# Designing a minibinder against RuvC

The target is the crossover junction endodeoxyribonuclease RuvC from Halomonas.

Target sequence: MDKKRNKVLRKCGIDQSLTKTGIVIYDVNSAVMIHHEIIETKLNKADALDSYKRVAEIASRIEFLCDLYSVERVNIEGLSYASVGQATRTLAGLHYVIVDRLMRASIDVAVIAPTALKKAATSSGRADKQMMLDAVRENDRIEFEKIGKTKGRFDLADAYHLASLHL

Starting binder sequence: MKYNTTLDLESIKFYFENHGLKLPKKFDKDTALKFAKQVVERARKKYSSLEKNVKITLTFEYDGKKFSYDFSKKKWLKLK

Here is the predicted structure of the unmutated complex.
């Protein structure tokens, strides 16, 4: 049995969001997207622990998928400093909970600045969401295009680049 | 079932390697299911509080035919 591997074989990209988190799992050796998913949660204003429960659900789904598919490296999109308000604070909480869960699972984690991701995917640090989708490899882009414009196709495009590019 | 997860033979092999489990020598229809069950059972034990929302399907090709097994229904789906 060969117990030594010289490089990461399974990578995961995460574009976190309270309502529509994009996640893609990519096998480097075969150059195949082996899983893609939008993790959806809904706001429940009647529940005082709503944001905590949504954060836990998202993070637990990510951890489950990474374990099931033997993910060795996760690239997660960094937080934006331009946002304001309660949604920004909850998103920061989500980000830190995800990273903590992955580190505790001994998964390598890298936080990728949005501009660095855009530049790596399209050669432009100012790429818009359609440019990011257009840069996805054709066979995988077609799968994302089956998803509505407001249903996560662009979130999946970002997660795809996080999973598939050398960053 | 809120979440749908598809498991293939390559994912089973990686799972066994990463958890220090002995890899199967042969994969046929029954062997693929046997080892997929071990993967699913281990994952469900580790994440049991989340499993009621997850549908897991094993999908693979053998002898030029596609096979699909639904772990929630505990049965093979249709042949192709």
């Amino acid at each position: 049995m060969d117990k030594k591997r010289n490089k990461v074989l399974r990578k995961c990209g995460i574009d976190q969001s309270l309502t529509k988190t994009g996640i893609v799992i990519y096998d480097v050796n075969s150059a195949v997207m082996i899983h893609h998913e939008i993790i959806e949660t809904k706001l429940n204003k009647a529940d005082a622990l709503d944001s905590y429960k949504r954060v836990a659900e998202i993070a637990s789904r990510i951890e489950f998928l990474c374990d099931l598919y033997s993910v060795e490296r996760v690239n997660i999109e960094g937080l934006s400093y331009a946002s304001v308000g309660q949604a920004t604070r909850t998103l920061a909480g989500l980000h830190y909970v995800i990273v903590d869960r992955l580190m505790r699972a001994s998964i390598d984690v890298a936080v990728i600045a949005p501009t660095a991701l855009k530049k790596a995917a399209t050669s432009s640090g100012r790429a818009d969401k359609q440019m990011m989708l257009d840069a996805v490899r054709e066979n995988d882009r077609i799968e994302f295009e089956k998803i509505g414009k407001t249903k996560g196709r662009f979130d999946l495009a970002d997660a795809y680049h996080l999973a598939s590019l050398h960053l | 079932m809120k979440y749908n997860t598809t498991l293939d033979l390559e994912s089973i092999k990686f799972y066994f390697e990463n958890h220090g489990l002995k890899l199967p020598k042969k994969f046929d229809k029954d062997t693929a299911l046997k080892f997929a069950k071990q993967v699913v059972e281990r994952a469900r034990k580790k994440y049991s509080s989340l499993e009621k929302n997850v549908k897991i399907t094993l999908t693979f090709e053998y002898d030029g035919k596609k096979f699909s097994y639904d772990f929630s229904k505990k049965k093979w789906l249709k042949l192709k």

All structures here are computer models, and every effect on binding is predicted from them rather than measured.

## The helical contacts

What does H19F do to the starting binder, our first template? In the binder's first helix, H19 hydrogen-bonds to target D67.

Result: The replacement is predicted to impair binding, and the variant cannot be placed reliably on the target. Phenylalanine cannot donate a hydrogen bond, so it probably makes a poor partner for the aspartate.

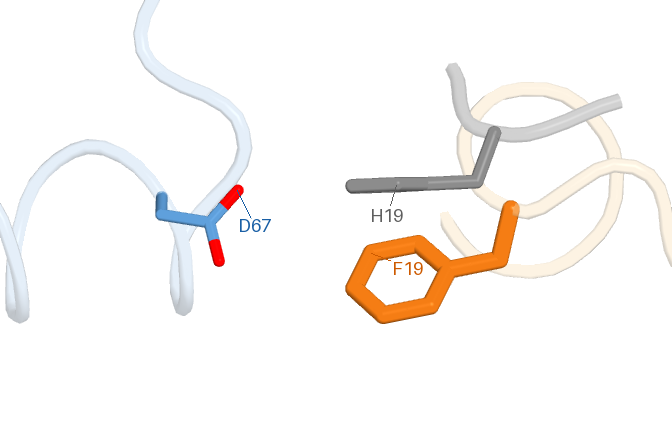
H19F beside target D67, with the variant overlaid on the earlier pose, the old side chain gray, the new one orange and target residues blue. The close-ups each come from a single predicted structure, whose polar contacts are dashed; only those that persist from model to model count as bonds in the text.

How does L50T fare? L50, in the binder's third helix, rests against target S60.

Result: Predicted binding is weaker, with no trustworthy pose. Threonine is shorter and more polar than leucine and may cover this surface less well.

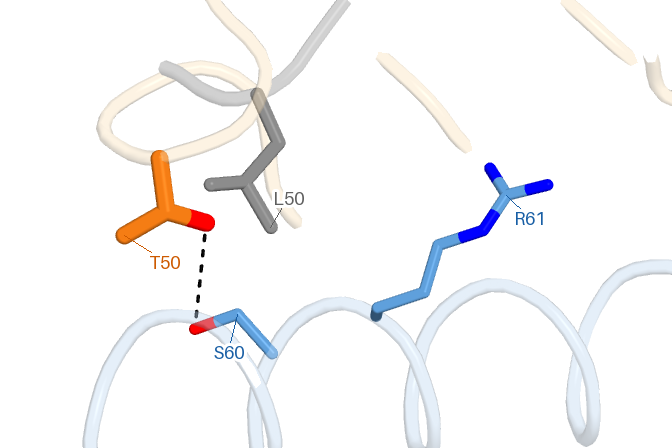
L50T with target S60 and R61.

What about V39S with E51V? In the binder, V39 of the second helix grazes target L68, while E51 of the third makes no lasting contact.

Result: The pair is predicted to diminish binding, and the pose becomes uncertain. Both new residues favor helices less than the old ones, but their effects cannot be separated.

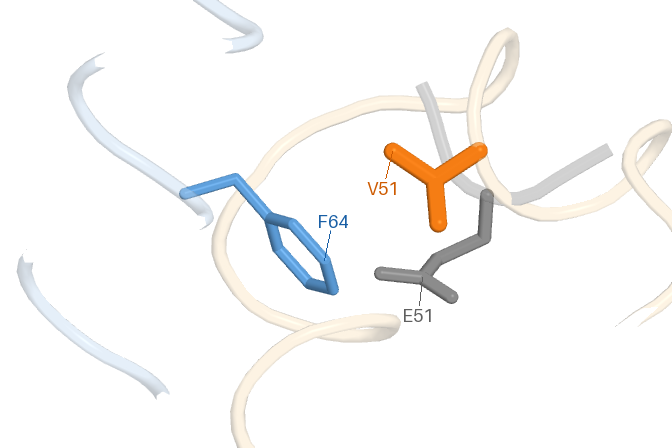
E51V near target F64, with the variant overlaid on the earlier pose.

What happens with S11T? Binder S11, in the first helix, hydrogen-bonds to target R10.

Result: Predicted binding is much stronger, and this design becomes the template. T11 keeps the bond and also touches target Y69. Threonine retains the hydroxyl and adds a methyl group, which likely supplies the extra packing.

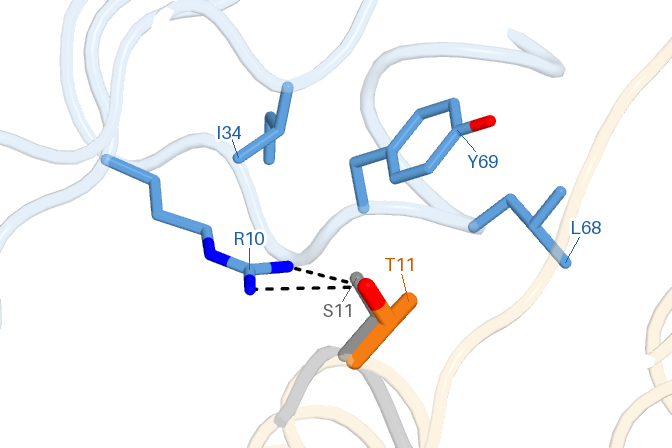
S11T among target R10, I34, L68 and Y69.

## The first strand and first helix

How does N4Y affect the new template? N4, in the binder's first strand, hydrogen-bonds through its backbone to target R61.

Result: This step is predicted to impair binding severely. The bond disappears, and Y4 only brushes target H35, E37 and R61. A longer side chain may disturb how the strand lies, though the contacts do not account for so large an effect.

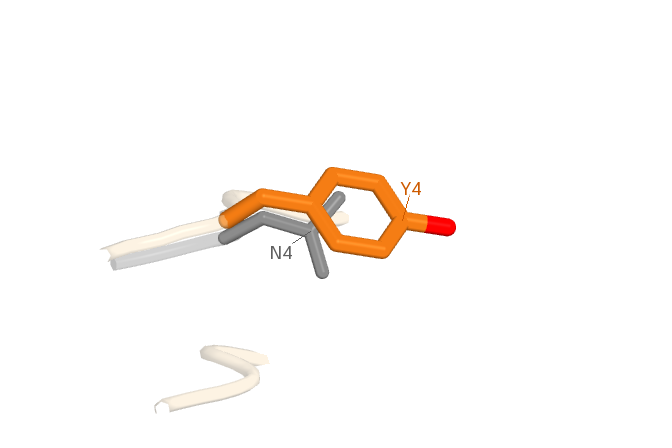
N4Y, with no target residue near enough to be drawn.

What comes of D8Y with F14A? Binder D8 sits in a loop with no consistent target partner. F14, in the first helix, lies against target V8 and R10 and makes a backbone hydrogen bond to target S70.

Result: Predicted binding is reduced. A14 keeps the backbone bond but loses the packing, and Y8 just skims target I34. Alanine may be too small here, although D8Y could also be responsible.

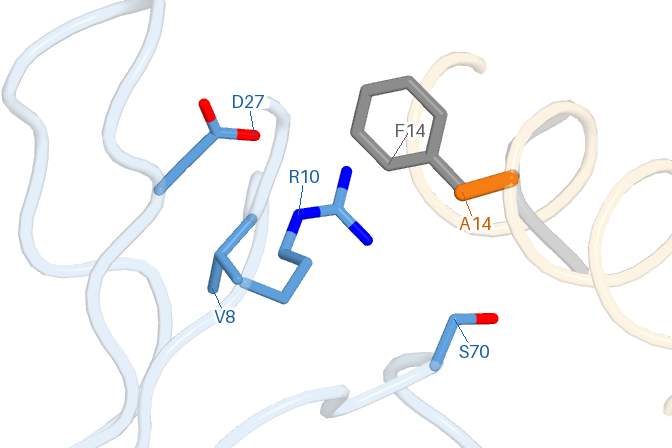
F14A with target V8, R10, D27 and S70.

What if T5L is paired with N18K? T5, in the binder's first strand, hydrogen-bonds to target R61 and touches target L68 and Y69. N18, in the first helix, sits against target S70.

Result: Predicted binding is far weaker, and no dependable pose emerges. Losing the threonine hydroxyl is a plausible cause, but this step alone cannot assign the effect to either replacement.

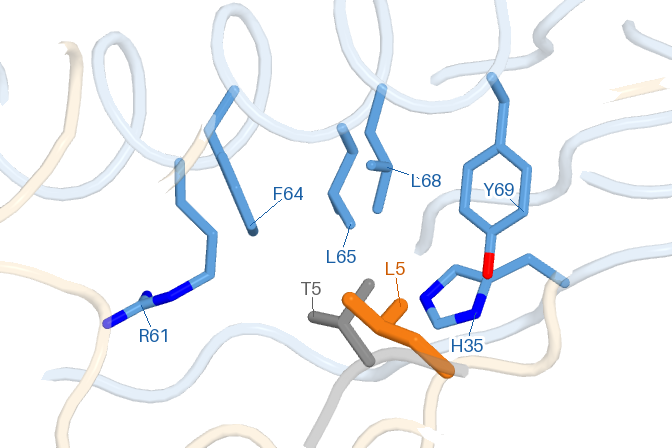
T5L amid target H35, R61, F64, L65, L68 and Y69.

How do N4Q and I56V fare together? Binder N4 makes its backbone bond to target R61, and I56, in the second strand, lightly touches target F64.

Result: They are predicted to diminish binding sharply. Q4 keeps the bond, V56 loses touch with the target, and binder F14 loses its backbone bond to target S70. These modest shifts explain neither the size of the drop nor which replacement causes it.

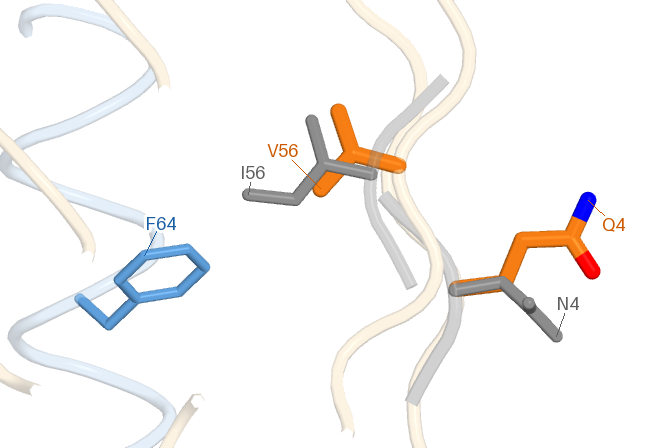
N4Q and I56V, with target F64.

What does F14L do alongside N18K? In the binder's first helix, F14 meets target V8, R10 and S70, and N18 also touches S70.

Result: The combination is predicted to improve binding, and both replacements enter the template. L14 retains only the packing against target R10, while K18 still touches target S70. These contacts do not explain the gain, and neither replacement can take sole credit. Leucine and lysine both favor helices, which may help.

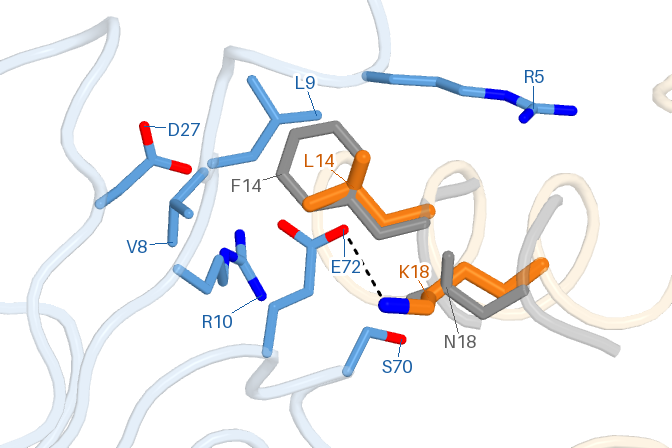
F14L and N18K with target R5, V8, L9, R10, D27, S70 and E72.

## Around target R61 and F64

What is the effect of T5W? Binder T5 hydrogen-bonds to target R61 and leans on target L68 and Y69.

Result: Predicted binding is weaker. W5 spreads over target H35, R61, F64, L65 and L68 and hydrogen-bonds to target E37. Binder Y3 also reaches E37, and K18 forms a salt bridge with target D67. However, the position 5 bond to R61 is gone, binder K2 loses its links to target E40 and E57, and Y3 loses its bond to E57. The added packing apparently cannot make up for this polar network.

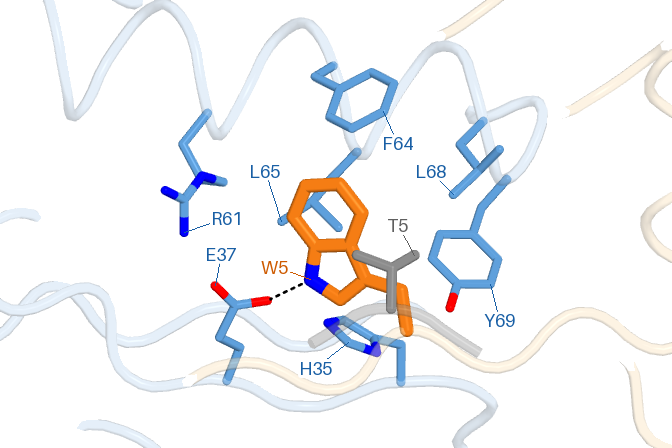
T5W among target H35, E37, R61, F64, L65, L68 and Y69.

What follows from K2N with Y47L? Binder K2, near the chain's start, hydrogen-bonds to the backbone of target E40 and forms a salt bridge with target E57. Y47, in a binder loop, lies across target E63, F64 and D67.

Result: Predicted binding is greatly reduced. N2 merely grazes target R61, and L47 no longer reaches target D67. Binder Y3 also loses its packing against target E57, and N4 its backbone bond to R61. Asparagine lacks lysine's charge and length, and leucine covers less than tyrosine, so either could contribute.

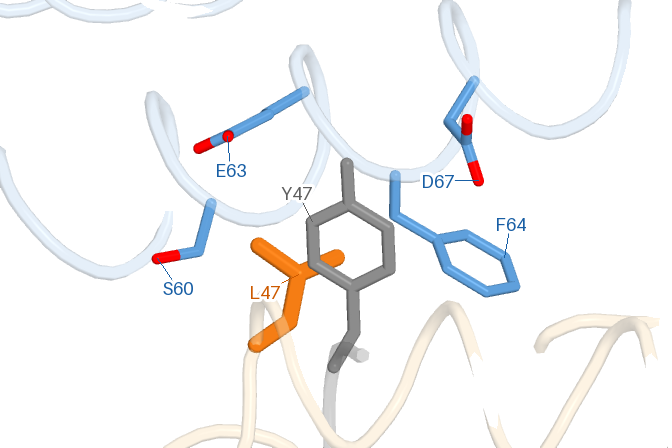
Y47L with target S60, E63, F64 and D67.

How does A43Q fare? A43, in the binder's second helix, makes only glancing contact with target F64 and L68.

Result: The replacement is predicted to boost binding and joins the template. Q43 lies against both residues and hydrogen-bonds to the F64 backbone, while binder Y47 gains a hydrogen bond to target D67. Glutamine seems to span a gap that alanine leaves, with a polar tip to anchor it. The gain comes even though binder N4 loses its bond to target R61 and T5 its contact with L68.

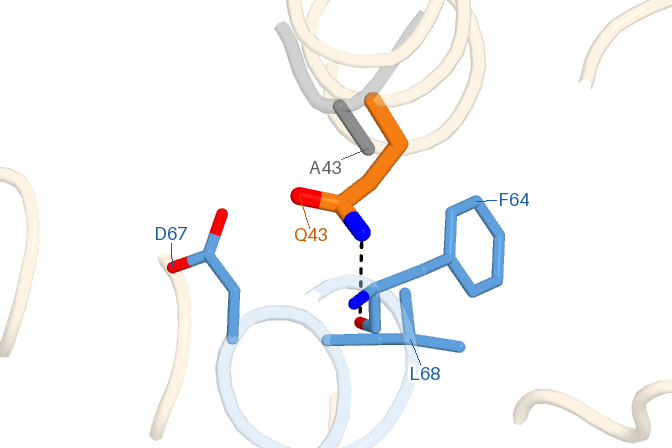
A43Q with target F64, D67 and L68.

What does T5L do on its own? In this template, binder T5 hydrogen-bonds to target R61 and touches target Y69.

Result: It is predicted to impair binding. L5 contacts target F64 instead, and binder Y3 gains contact with target E37. As with tryptophan, K2 loses its links to target E40 and E57, and Y3 its bond to E57. Threonine probably helps hold this end of the binder in position.

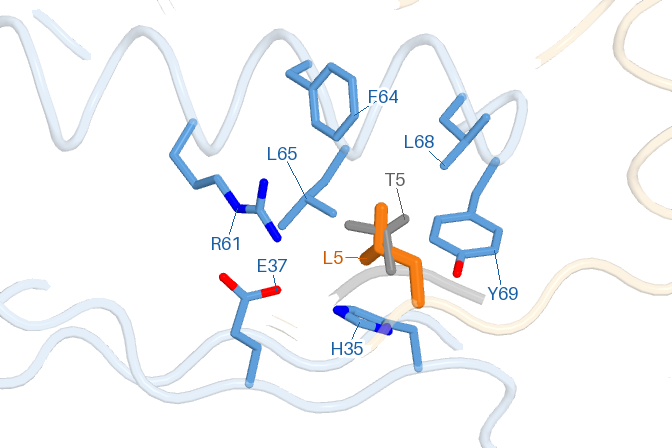
T5L among target H35, E37, R61, F64, L65, L68 and Y69.

What about Y47W with S49L? Binder Y47 covers target E63, F64 and D67 and hydrogen-bonds to D67. S49, in the third helix, has no regular target contact.

Result: Predicted binding is much weaker. W47 keeps target E63 and F64 but loses D67, and binder Q43 loses its bond to the F64 backbone. L49 stays clear of the target, which suggests, without proving, that the tryptophan is the cause.

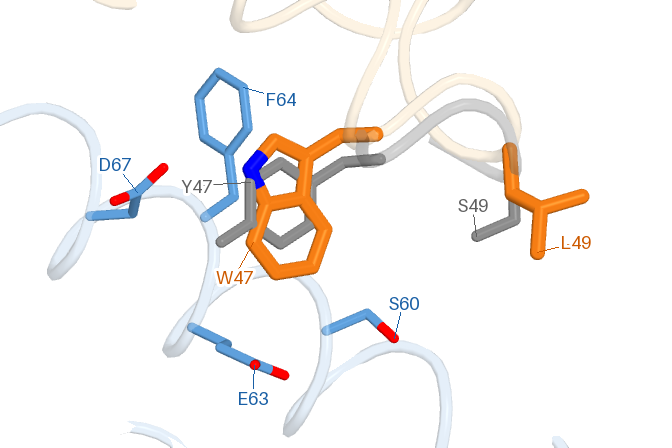
Y47W and S49L with target S60, E63, F64 and D67.

What changes with L50F? Binder L50 now rests against target S60 and F64.

Result: Predicted binding is essentially unchanged, so the template keeps leucine. F50 holds both contacts and adds target R61. Given the earlier threonine result, this position seems to need a sizeable nonpolar side chain, with no benefit from a ring.

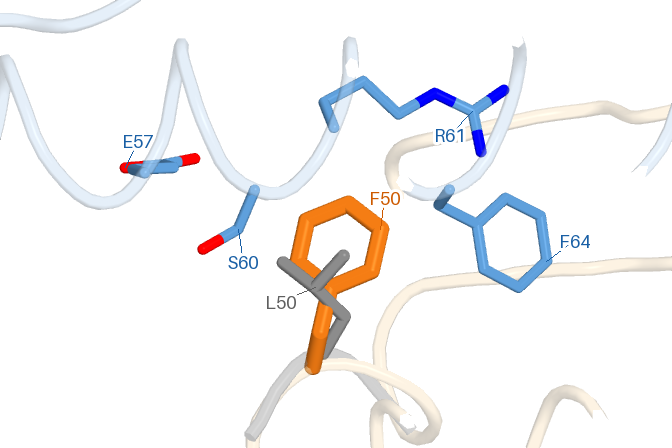
L50F with target E57, S60, R61 and F64.

What happens with V40M? V40, in the binder's second helix, does not consistently touch the target.

Result: The step is predicted to diminish binding greatly. M40 brushes target F64 and L68, and binder M1 meets target E40, but K2 loses its links to target E40 and E57. The longer side chain may shift how the binder sits, disturbing contacts some way off.

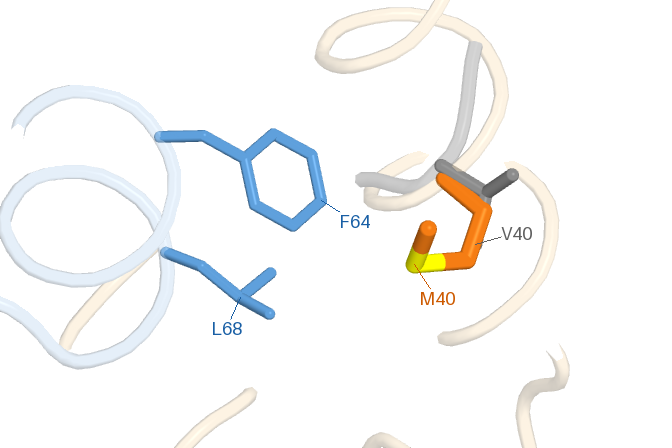
V40M near target F64 and L68.

How does Y47W fare alone? Binder Y47 lies over target E63 and F64 and hydrogen-bonds to target D67.

Result: Predicted binding is far weaker, so this replacement needs no help from S49L to cause a large drop. W47 touches target S60 and F64, leaving E63 and D67. Binder Q43 swaps its bond to the F64 backbone for one to D67. Tyrosine's ring and hydroxyl appear to fit this spot in a way the bulkier indole cannot.

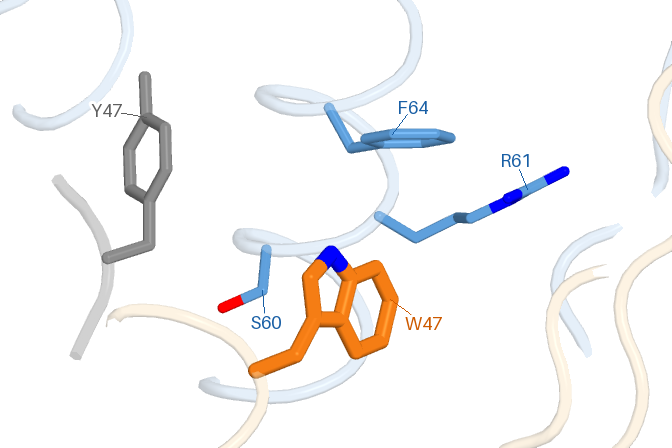
Y47W with target S60, R61 and F64, the old binder overlaid on the new pose.

What does T5I do? Binder T5, which shares isoleucine's branched shape, bonds to target R61 and touches target Y69.

Result: Predicted binding is reduced. I5 lies against target F64 and L68, and binder Y3 reaches target E37. Again K2 loses its links to target E40 and E57, and Y3 its bond to E57. Branching is not enough, which points to threonine's hydroxyl or small size as what matters.

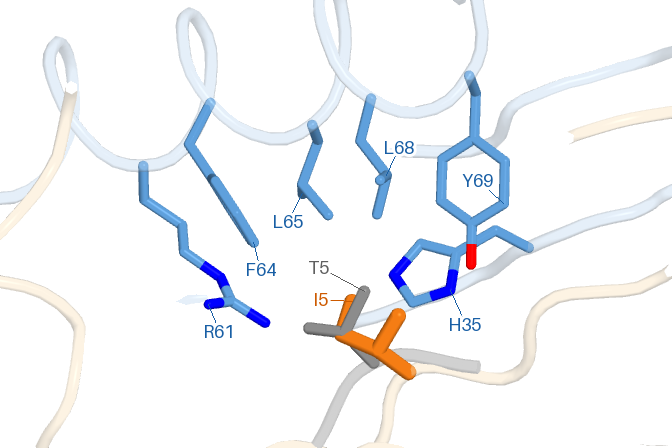
T5I amid target H35, R61, F64, L65, L68 and Y69.

## The whole interface

The best design carries S11T, F14L, N18K and A43Q. Its predicted binding is much stronger than that of the starting binder, and its interface is modelled with confidence.

Final binder sequence: MKYNTTLDLETIKLYFEKHGLKLPKKFDKDTALKFAKQVVERQRKKYSSLEKNVKITLTFEYDGKKFSYDFSKKKWLKLK

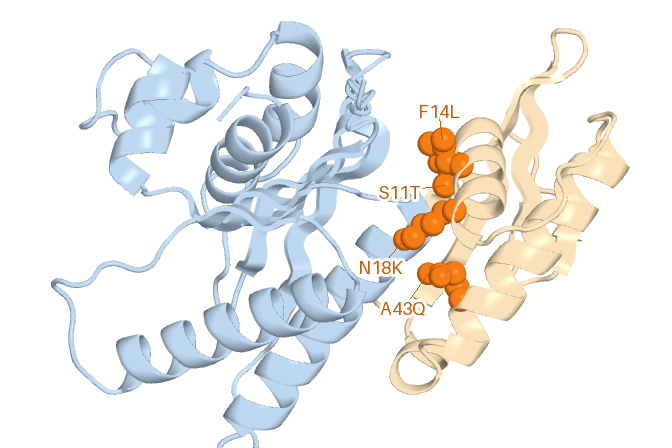
The final complex, with the target pale blue, the binder pale orange and side chains that differ from the start shown as orange spheres.

The predictions favor a binder that covers the target's hydrophobic F64, L68 and Y69 while pairing with the charged residues around them. Binder L7, Y15, L50 and V54 supply packing, and position 50 accepts leucine or phenylalanine. Glutamine at 43 combines packing with a bond to the target backbone, and threonine at 11 reaches both target R10 and Y69.

Target D67 draws hydrogen-bond donors and positive charges: binder H19, Y47, K46 and, in the final model, K18. Lysine at 18 is favored together with leucine at 14. At the chain's start, the models favor keeping K2 and Y3 paired with target E57, and a small, polar threonine at 5 for target R61.

The predictions argue against larger hydrophobic residues at binder positions 4, 5 and 40, phenylalanine at 19, tryptophan at 47 and threonine at 50. Extra packing tends to help where it leaves the polar links to target E57, R61 and D67 largely intact.